Designing a nanobody against an antibiotic biosynthesis monooxygenase

The target is an antibiotic biosynthesis monooxygenase from Pseudomonadota.

Target sequence: MTRDASYYTILVEFDLKPGCRTAFMPLMLENARSSLSDEPGCLVFDVLSRADDEERVVLYEVYRDKSAFDAHLRAPHFLSFDAAIGDYVAAKRVIELSMESPPSAVTM

Starting nanobody, numbered sequentially along the chain: QVQLQESGGGLVQPGGSLRLSCAASGDGFDLYTVGWYRQSPGKQRELVATINISGDTKHVYSVKGRFTISRENAKNAWYLQMNSLKPEDTGVYYCHAKDYFDRESWGQGTQVTVSS

Computed backbone of the complex, before any changes:
């Protein structure tokens, strides 16, 4: 029985190039769906847009551990997504987070 | 903590060849985009070549067909094969690695001098 999990949590911010949301979002949503479906270690993959600017997309991702995140970075669906989005993204920022409480969306 | 160390620089005549090597310490280098930059005297550091985590390579136009980047993930190493060297290739060559978070690691540099 797992009693101490060091969840690996990140926040990703994308600033999209003007007018690119329509091309970007289907790719992002498919990557999110595939991550949750095909990766046992991907526990949360929330895709959000800023309420004040829909061309700023935010991801909240939780993985079982760092090794699960590394497996995500090697997944074919992630590699396809990453290769496809370059022309749509003006900037990307990735922030590591410490989980201070268990995520409410995780079942164990 | 990622530490990078270049080797293979030196003095070579125009038309000659050199192979640069970069050795990395640490884990997970197959998850990095890796590459080589160079800095000629009086100029800013410029990209020479990269190889991403999918194995796709990119070379700047001025070296295309003459330089080839490659990587050996099992050895935590990547290389720059430099053929048909020209005086304008003279400079300090730096190995470079960038992770998913865009955190960069640089080597200390190795001198390449192409001169008669």
């Amino acid at each position: 029985m797992t009693r101490d999990a060091s969840y690996y949590t990140i926040l990703v911010e994308f600033d999209l190039k003007p007018g690119c949301r329509t091309a970007f979002m289907p790719l992002m949503l498919e990557n999110a769906r595939s991550s949750l479906s095909d990766e046992p270690g991907c526990l949360v993959f929330d895709v959000l847009s800023r309420a004040d600017d829909e061309e700023r997309v935010v991801l909240y991702e939780v993985y079982r551990d760092k090794s699960a995140f590394d497996a995500h970075l090697r997944a074919p669906h992630f590699l396809s997504f990453d290769a496809a989005i370059g022309d749509y993204v003006a900037a990307k920022r990735v922030i590591e987070l410490s989980m201070e409480s268990p995520p409410s969306a995780v079942t164990m | 903590q990622v530490q990078l160390q270049e080797s293979g620089g030196g003095l070579v005549q125009p038309g000659g060849s050199l192979r640069l090597s970069c050795a990395a310490s640490g884990d997970g280098f197959d998850l990095y985009t890796v590459g080589w930059y160079r800095q000629s005297p009086g100029k800013q550091r410029e990209l020479v070549a990269t190889i991403n985590i999918s194995g796709d390579t990119k070379h700047v136009y001025s070296v295309k067909g003459r330089f080839t980047i490659s990587r050996e993930n099992a050895k935590n190493a990547w290389y720059l094969q430099m053929n048909s060297l020209k005086p304008e290739d003279t400079g300090v060559y730096y190995c470079h690695a960038k992770d998913y978070f865009d955190r960069e690691s640089w080597g200390q540099g190795t001198q390449v001098t192409v001169s008669s």

Every structure and outcome here is a computational prediction, assessed where the two proteins meet, and none is measured.

Round 1. The nanobody takes Ile53Gly, Ser54Phe and Lys58Ser in its CDR2 loop, and becomes a far poorer predicted binder than the start. Ile53 had rested against the target's helical Leu79, with Ser54 grazing it and Lys58 making no steady contact. Glycine removes a hydrophobic side chain, a plausible cost, but the variant cannot be placed reliably enough to tell.

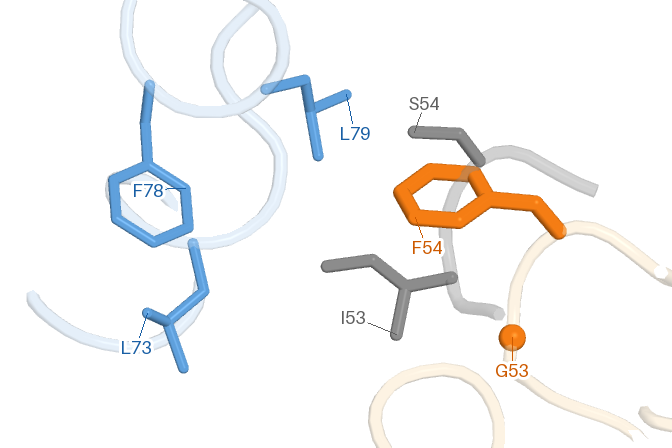
Ile53Gly and Ser54Phe near target Leu73, Phe78 and Leu79, with old side chains in gray, new ones in orange and target residues in blue. Here and below, any dashes link polar atoms that lie close in one sampled model; only those that persist from model to model count as bonds in the text.

Round 2. With Leu31Trp, Tyr100Lys and Phe101Lys, the design heavily underperforms the start in silico, and its position is uncertain. Leu31 in CDR1 had lain against target Asp70, Leu73 and Arg74, while the two CDR3 rings covered a largely hydrophobic patch including target Phe69 and Val94. Charged lysines are probably poor substitutes on that surface.

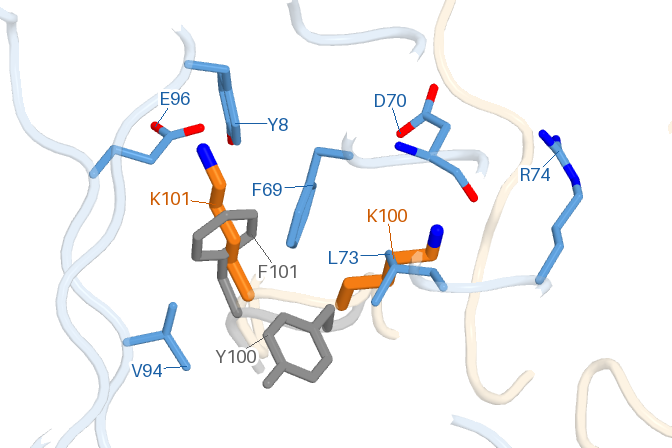
Tyr100Lys and Phe101Lys, overlaid on the earlier pose, with target Phe69, Leu73, Val94 and Glu96.

Round 3. Tyr100Trp and Asp102Trp give a poorer predicted binder than the start. Tyr100 had nestled among target Phe69, Leu73, Phe78 and Val94, whereas Asp102 only brushed target Lys92. Tryptophan keeps position 100 aromatic but may be too bulky, though there is no dependable model of the complex to confirm it.

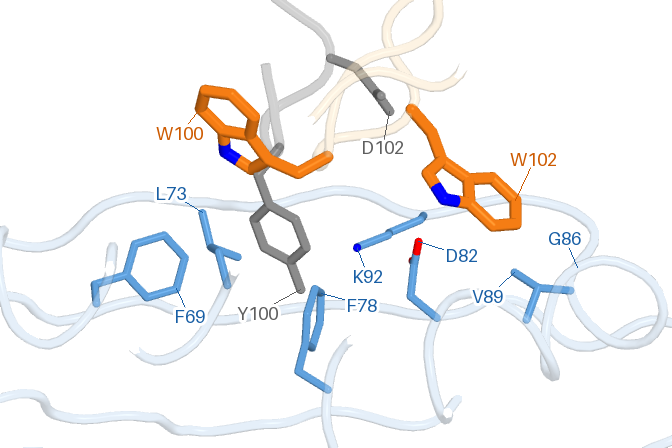
Tyr100Trp and Asp102Trp with target Phe69, Leu73, Phe78 and Lys92.

Round 4. Combining Leu31Tyr, Phe101Ile and Asp102Asn yields a design that underperforms in silico by a wide margin. Phe101 had reached target Ile10, Phe69, Val94 and Glu96. Isoleucine changes that shape, and tyrosine adds bulk where Leu31 met the target's helix. The new contacts are unresolved, so the cause stays open.

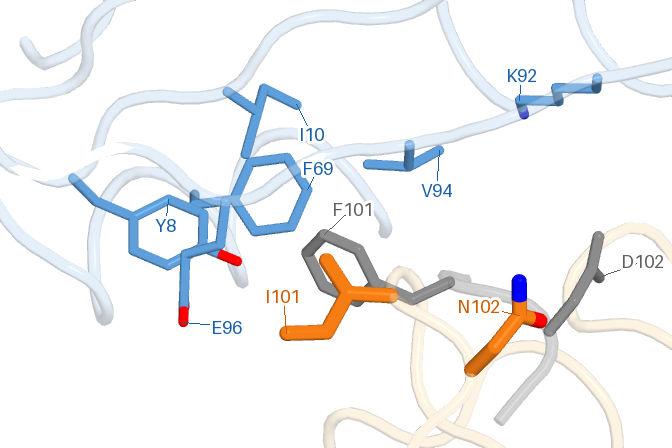
Phe101Ile and Asp102Asn with target Ile10, Phe69, Lys92, Val94 and Glu96.

Round 5. Asp30Gln paired with Phe101Asp makes a much poorer predicted binder, with no reliable placement. Neutral glutamine cannot keep the salt bridge from Asp30 to target Arg74, and aspartate at 101 would bring a negative charge near target Glu96. Either electrostatic change could contribute.

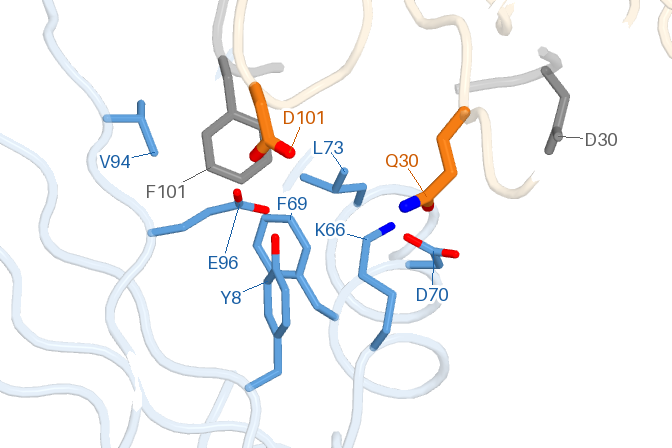
Phe101Asp and Asp30Gln, overlaid on the earlier pose, with target Phe69, Asp70, Val94 and Glu96.

Round 6. A variant carrying Tyr100Val and Phe101Trp greatly underperforms the start in silico. Valine is probably too short to span the hydrophobic target residues that surrounded Tyr100, and a larger ring next door evidently does not make up for the changes. The prediction settles on no clear arrangement.

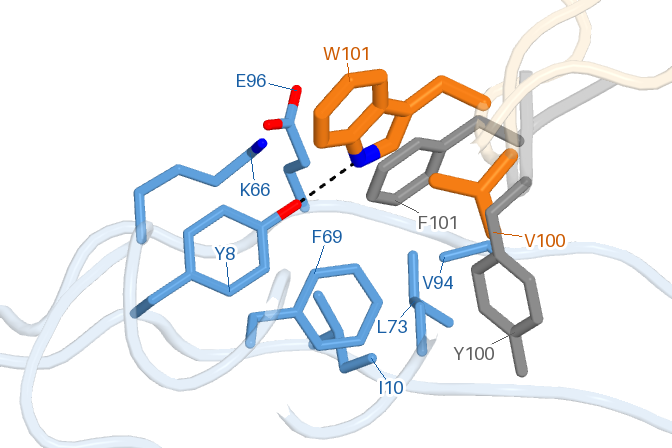
Phe101Trp and Tyr100Val with target Ile10, Phe69, Leu73 and Val94.

Round 7. Asn52Thr, Ser54Phe and Lys58Ser produce a far poorer predicted binder, whose orientation is unclear. Of the original residues, only Ser54 even grazed the target, at Leu79, so lost contacts explain little. Phenylalanine may crowd the target's helix, but both here and in round 1 it comes with Lys58Ser, and their effects cannot be separated.

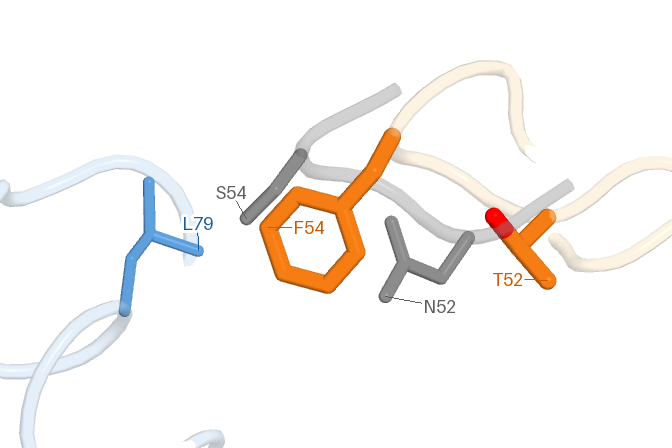
Ser54Phe and Asn52Thr beside target Leu79.

Round 8. After Asp30Ile and Tyr100Ser, the nanobody underperforms the start badly in silico. Isoleucine has no charge to offer target Arg74, and serine has little surface to lay against target Phe69, Leu73 and Phe78. Both losses are plausible causes, although the variant's own contacts cannot be established.

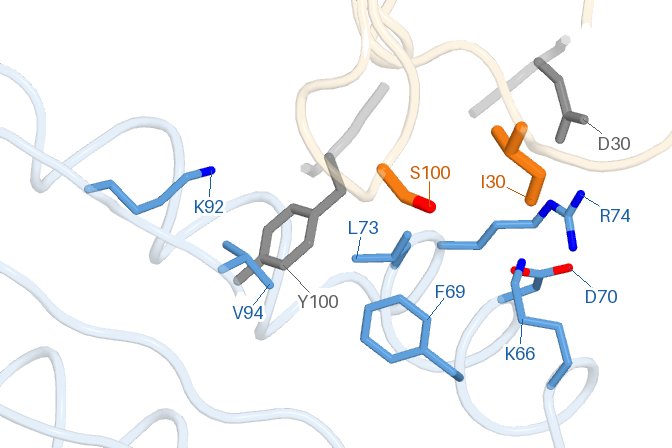
Tyr100Ser and Asp30Ile, overlaid on the earlier pose, with target Phe69, Leu73, Arg74 and Val94.

Round 9. Asn52Arg and Phe101Ser make a far better predicted binder, which becomes the running best. Asn52 had no steady partner, but arginine reaches target Asp82 and forms a salt bridge. Nearby, the binder's Ser54 gains hydrogen bonds to Asp82, and its Ile53 shifts from target Leu79 to Phe78. Ser101 gives up the ring's contacts with target Ile10 and Phe69, stays against Val94 and Glu96, and adds a hydrogen bond to Glu96. Both substitutions supply a partner for an acidic target residue, which may explain the gain, but neither is tested alone.

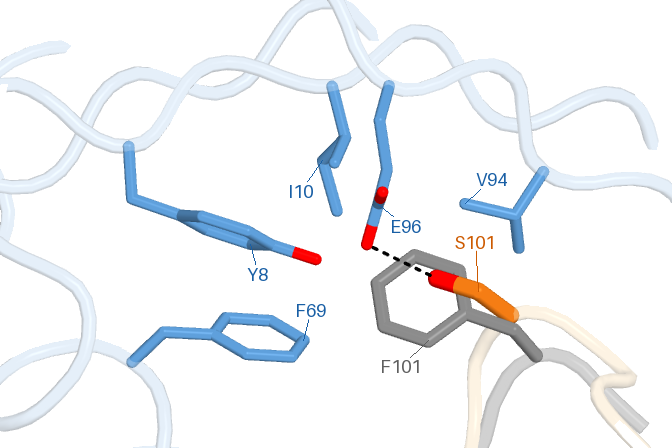
Phe101Ser with target Tyr8, Ile10, Phe69, Val94 and Glu96.

Round 10. With Arg52Leu and Asp102Gly, the design strongly underperforms the new running best in silico. Leucine loses the salt bridge to target Asp82, the binder's Ser54 loses its hydrogen bonds there, and Ile53 regains contact with target Leu79. Glycine at 102 gives up only glancing contacts with target Lys92 and Arg93, so the missing arginine seems the likelier cause.

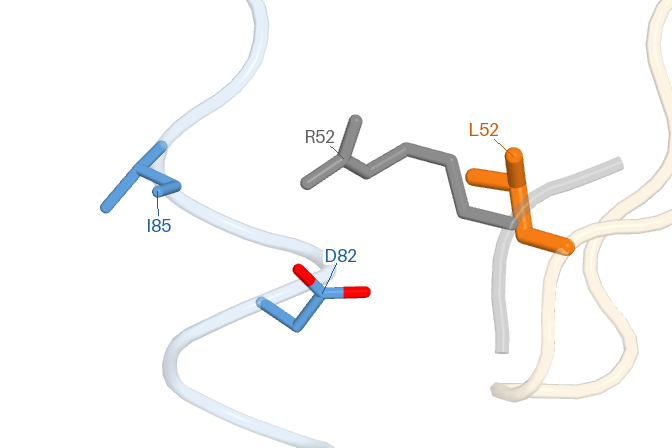
Arg52Leu beside target Asp82 and Ile85.

Round 11. Val34Ile, Ser54Gly and Lys98Ser result in a poorer predicted binder. Ser54 had touched target Leu79 and hydrogen-bonded to Asp82 and the backbone of Ala83, whereas glycine merely skims Leu79. The binder's Arg52 also loses its packing against Asp82, and target Leu73 trades contact with Leu31 for Ile53. Positions 34 and 98 have no steady contacts before or after, so any effect of theirs is probably indirect.

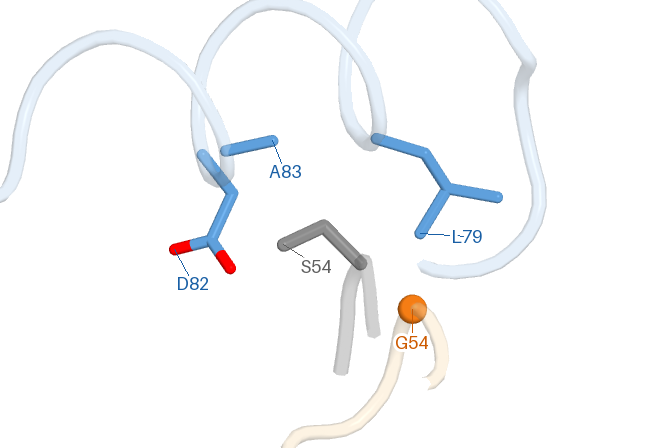
Ser54Gly with target Leu79, Asp82 and Ala83.

Round 12. Leu31Ile and Ser54Gly leave the design about level with the running best in silico, and it is not carried forward. Isoleucine meets the same target residues as leucine: Asp70, Leu73 and Arg74. Gly54 again lacks serine's hydrogen bonds, Arg52 loses packing against target Asp82, and Ile53 moves from target Phe78 to Leu73 and Leu79. The serine's bonds appear to be dispensable or compensated here.

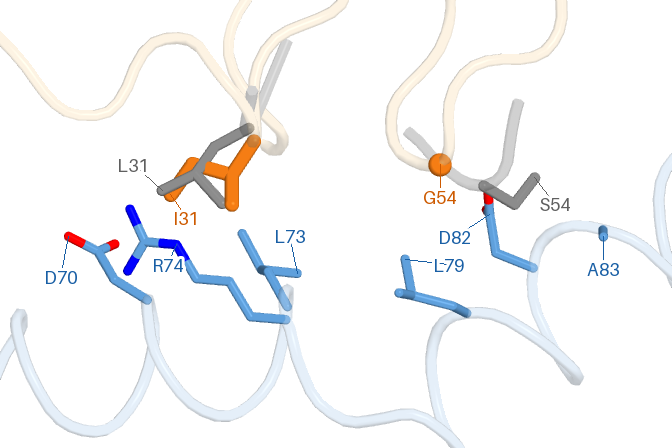
Leu31Ile and Ser54Gly with target Asp70, Leu73, Arg74, Leu79, Asp82 and Ala83.

Round 13. Introducing Ser54Glu and Asp102Gln gives a much poorer predicted binder that cannot be placed with confidence. Glutamate would put a longer, negatively charged side chain where serine bonded to target Asp82, so repulsion or crowding is a reasonable guess. Asp102 had made only light contact.

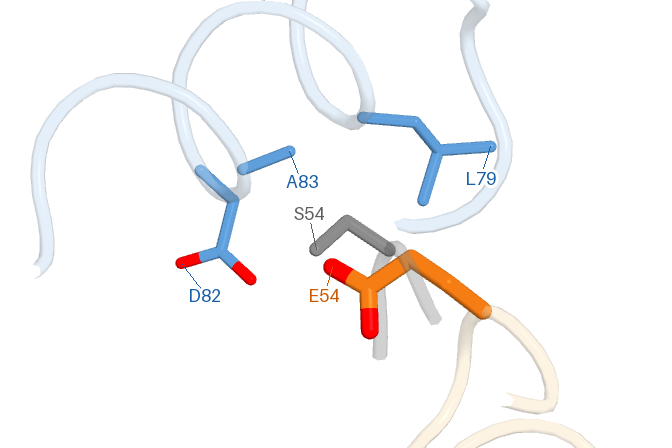
Ser54Glu with target Leu79, Asp82 and Ala83.

Round 14. The trio Leu31Ile, Ser54Gly and Asp56Gly outperforms the running best in silico, and all three are kept. Ile31 preserves leucine's contacts, while Gly54 lacks serine's side-chain contacts but holds a backbone hydrogen bond to target Asp82. The only difference from round 12 is Asp56Gly, which therefore makes the difference in this setting. Asp56 only brushed target Ala83, and glycine has no steady contact. Removing a negative charge near Asp82, or freeing the loop's backbone, may help CDR2 settle.

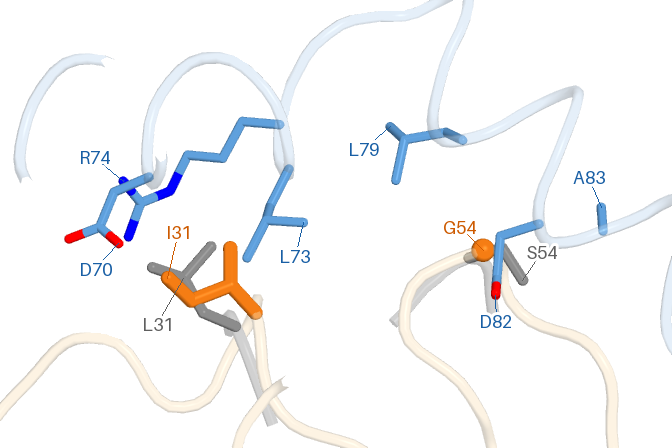
Ser54Gly and Leu31Ile with target Asp70, Leu73, Arg74, Leu79, Asp82 and Ala83.

Round 15. Adding Gly28Lys and Lys98Ser yields a better predicted binder and a new running best. Position 28 only grazes target Arg74 as either glycine or lysine, and position 98 has no steady partner in either form. The contacts do not explain this gain.

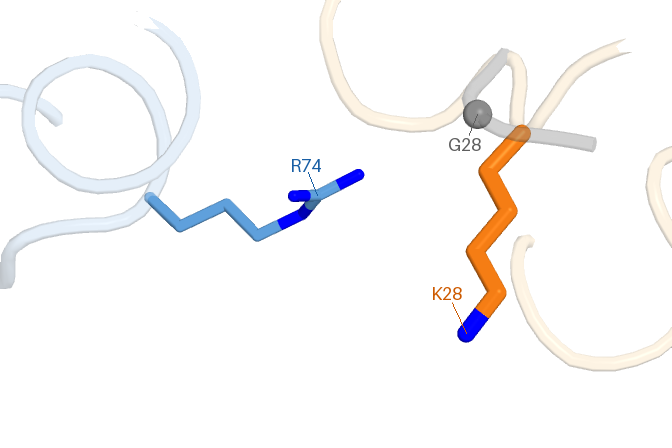
Gly28Lys beside target Arg74.

Round 16. Tyr100Met, Ser101Asp and Asp102Glu cause the design to underperform severely in silico, leaving its placement uncertain. Methionine lacks the ring that lay against target Phe69, Leu73, Phe78, Lys92 and Val94. Aspartate at 101 also replaces a hydrogen-bond partner of target Glu96 with a like charge, the same possible conflict as in round 5.

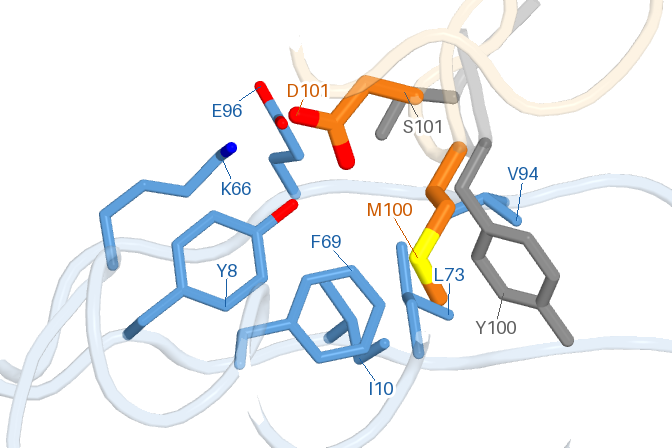
Tyr100Met and Ser101Asp, overlaid on the earlier pose, with target Phe69, Leu73, Val94 and Glu96.

Round 17. Gly54Ser and Ser101Phe restore two starting residues, and the result is a far poorer predicted binder. Ser54 again meets target Leu79, Asp82 and Ala83, and Phe101 spreads across target Tyr8, Ile10, Phe69, Val94, Ile95 and Glu96. However, the hydrogen bond to Glu96 disappears, as do position 54's backbone bond to Asp82 and Tyr100's packing against target Lys92. These may matter more than the added surface, though the two substitutions are not tested separately here.

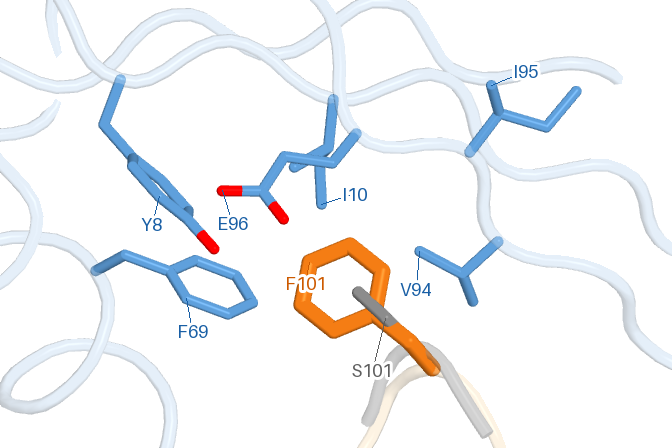
Ser101Phe with target Tyr8, Ile10, Phe69, Val94, Ile95 and Glu96.

Round 18. The design with Asp30Asn and Tyr100Leu underperforms the running best by a large margin in silico, and yields no trustworthy complex. Asparagine keeps aspartate's shape without the charge that paired with target Arg74, and leucine is hydrophobic but lacks tyrosine's broad, flat ring. At least one of these features seems important.

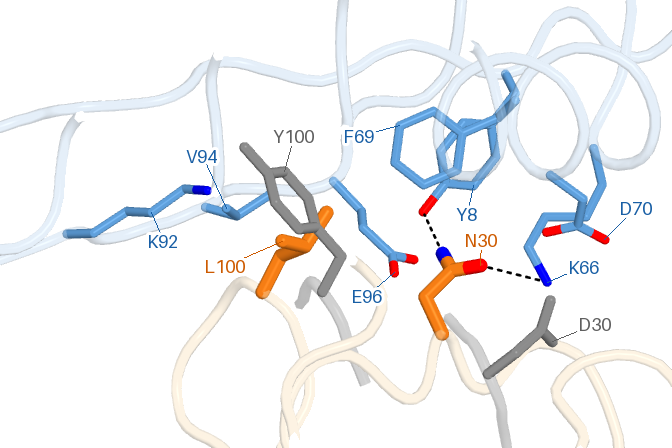
Tyr100Leu and Asp30Asn with target Phe69, Asp70, Lys92 and Val94.

Round 19. Ile53Arg and Arg103Pro make a much poorer predicted binder, with unresolved contacts. Ile53 had leaned on target Phe78, a hydrophobic neighbor that may suit arginine less well. Proline cannot keep Arg103's salt bridge to target Glu96, and could also distort CDR3.

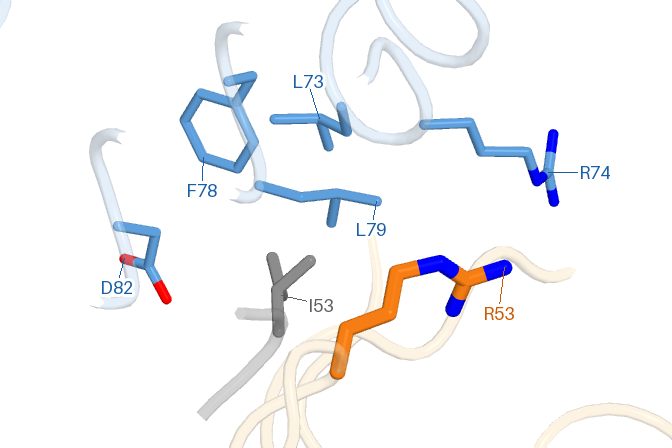
Ile53Arg, overlaid on the earlier pose, with target Leu73, Phe78, Leu79 and Asp82.

The overall best is the design from round 15, a far better predicted binder than the start, with a confidently modelled interface. It carries Gly28Lys, Leu31Ile, Asn52Arg, Ser54Gly, Asp56Gly, Lys98Ser and Phe101Ser.

Final sequence: QVQLQESGGGLVQPGGSLRLSCAASGDKFDIYTVGWYRQSPGKQRELVATIRIGGGTKHVYSVKGRFTISRENAKNAWYLQMNSLKPEDTGVYYCHASDYSDRESWGQGTQVTVSS

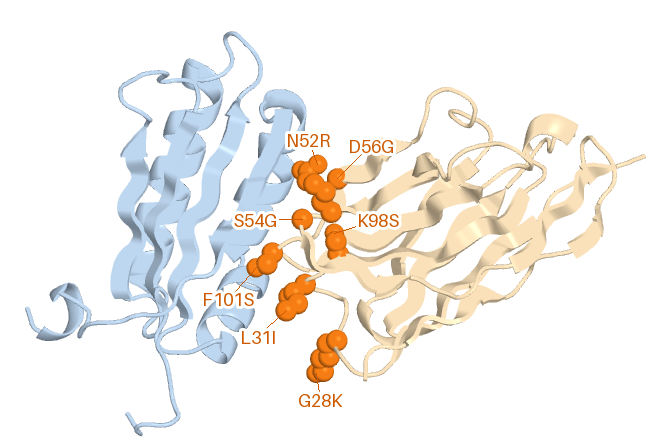
The whole final complex, with the target in pale blue, the binder in pale orange and side chains that differ from the start as orange spheres.

Against this target, the predictions favor a hydrophobic center bordered by matched charges. The binder's Tyr100 supplies that center, lying against target Phe69, Leu73, Phe78 and Val94 and making a backbone hydrogen bond to Lys92. Aliphatic side chains support it: leucine or isoleucine at binder position 31 against target Asp70, Leu73 and Arg74, and isoleucine at 53 against target Phe78.

Around the center, the favored design has salt bridges from binder Asp30 to target Arg74, binder Arg52 to target Asp82, and binder Arg103 to target Glu96. Small residues complete the fit, with serine at 101 hydrogen-bonding to target Glu96 and glycine at 54, accompanied by glycine at 56, offering its backbone to target Asp82.

The predictions argue against replacing Tyr100 or Ile53, removing those salt bridges, placing a bulky or acidic residue at 54, or putting an acid at 101. Nor is a large ring at 101 favored simply because it touches more of the target. Since every round combines substitutions, these preferences are firmer as a pattern than for any single position.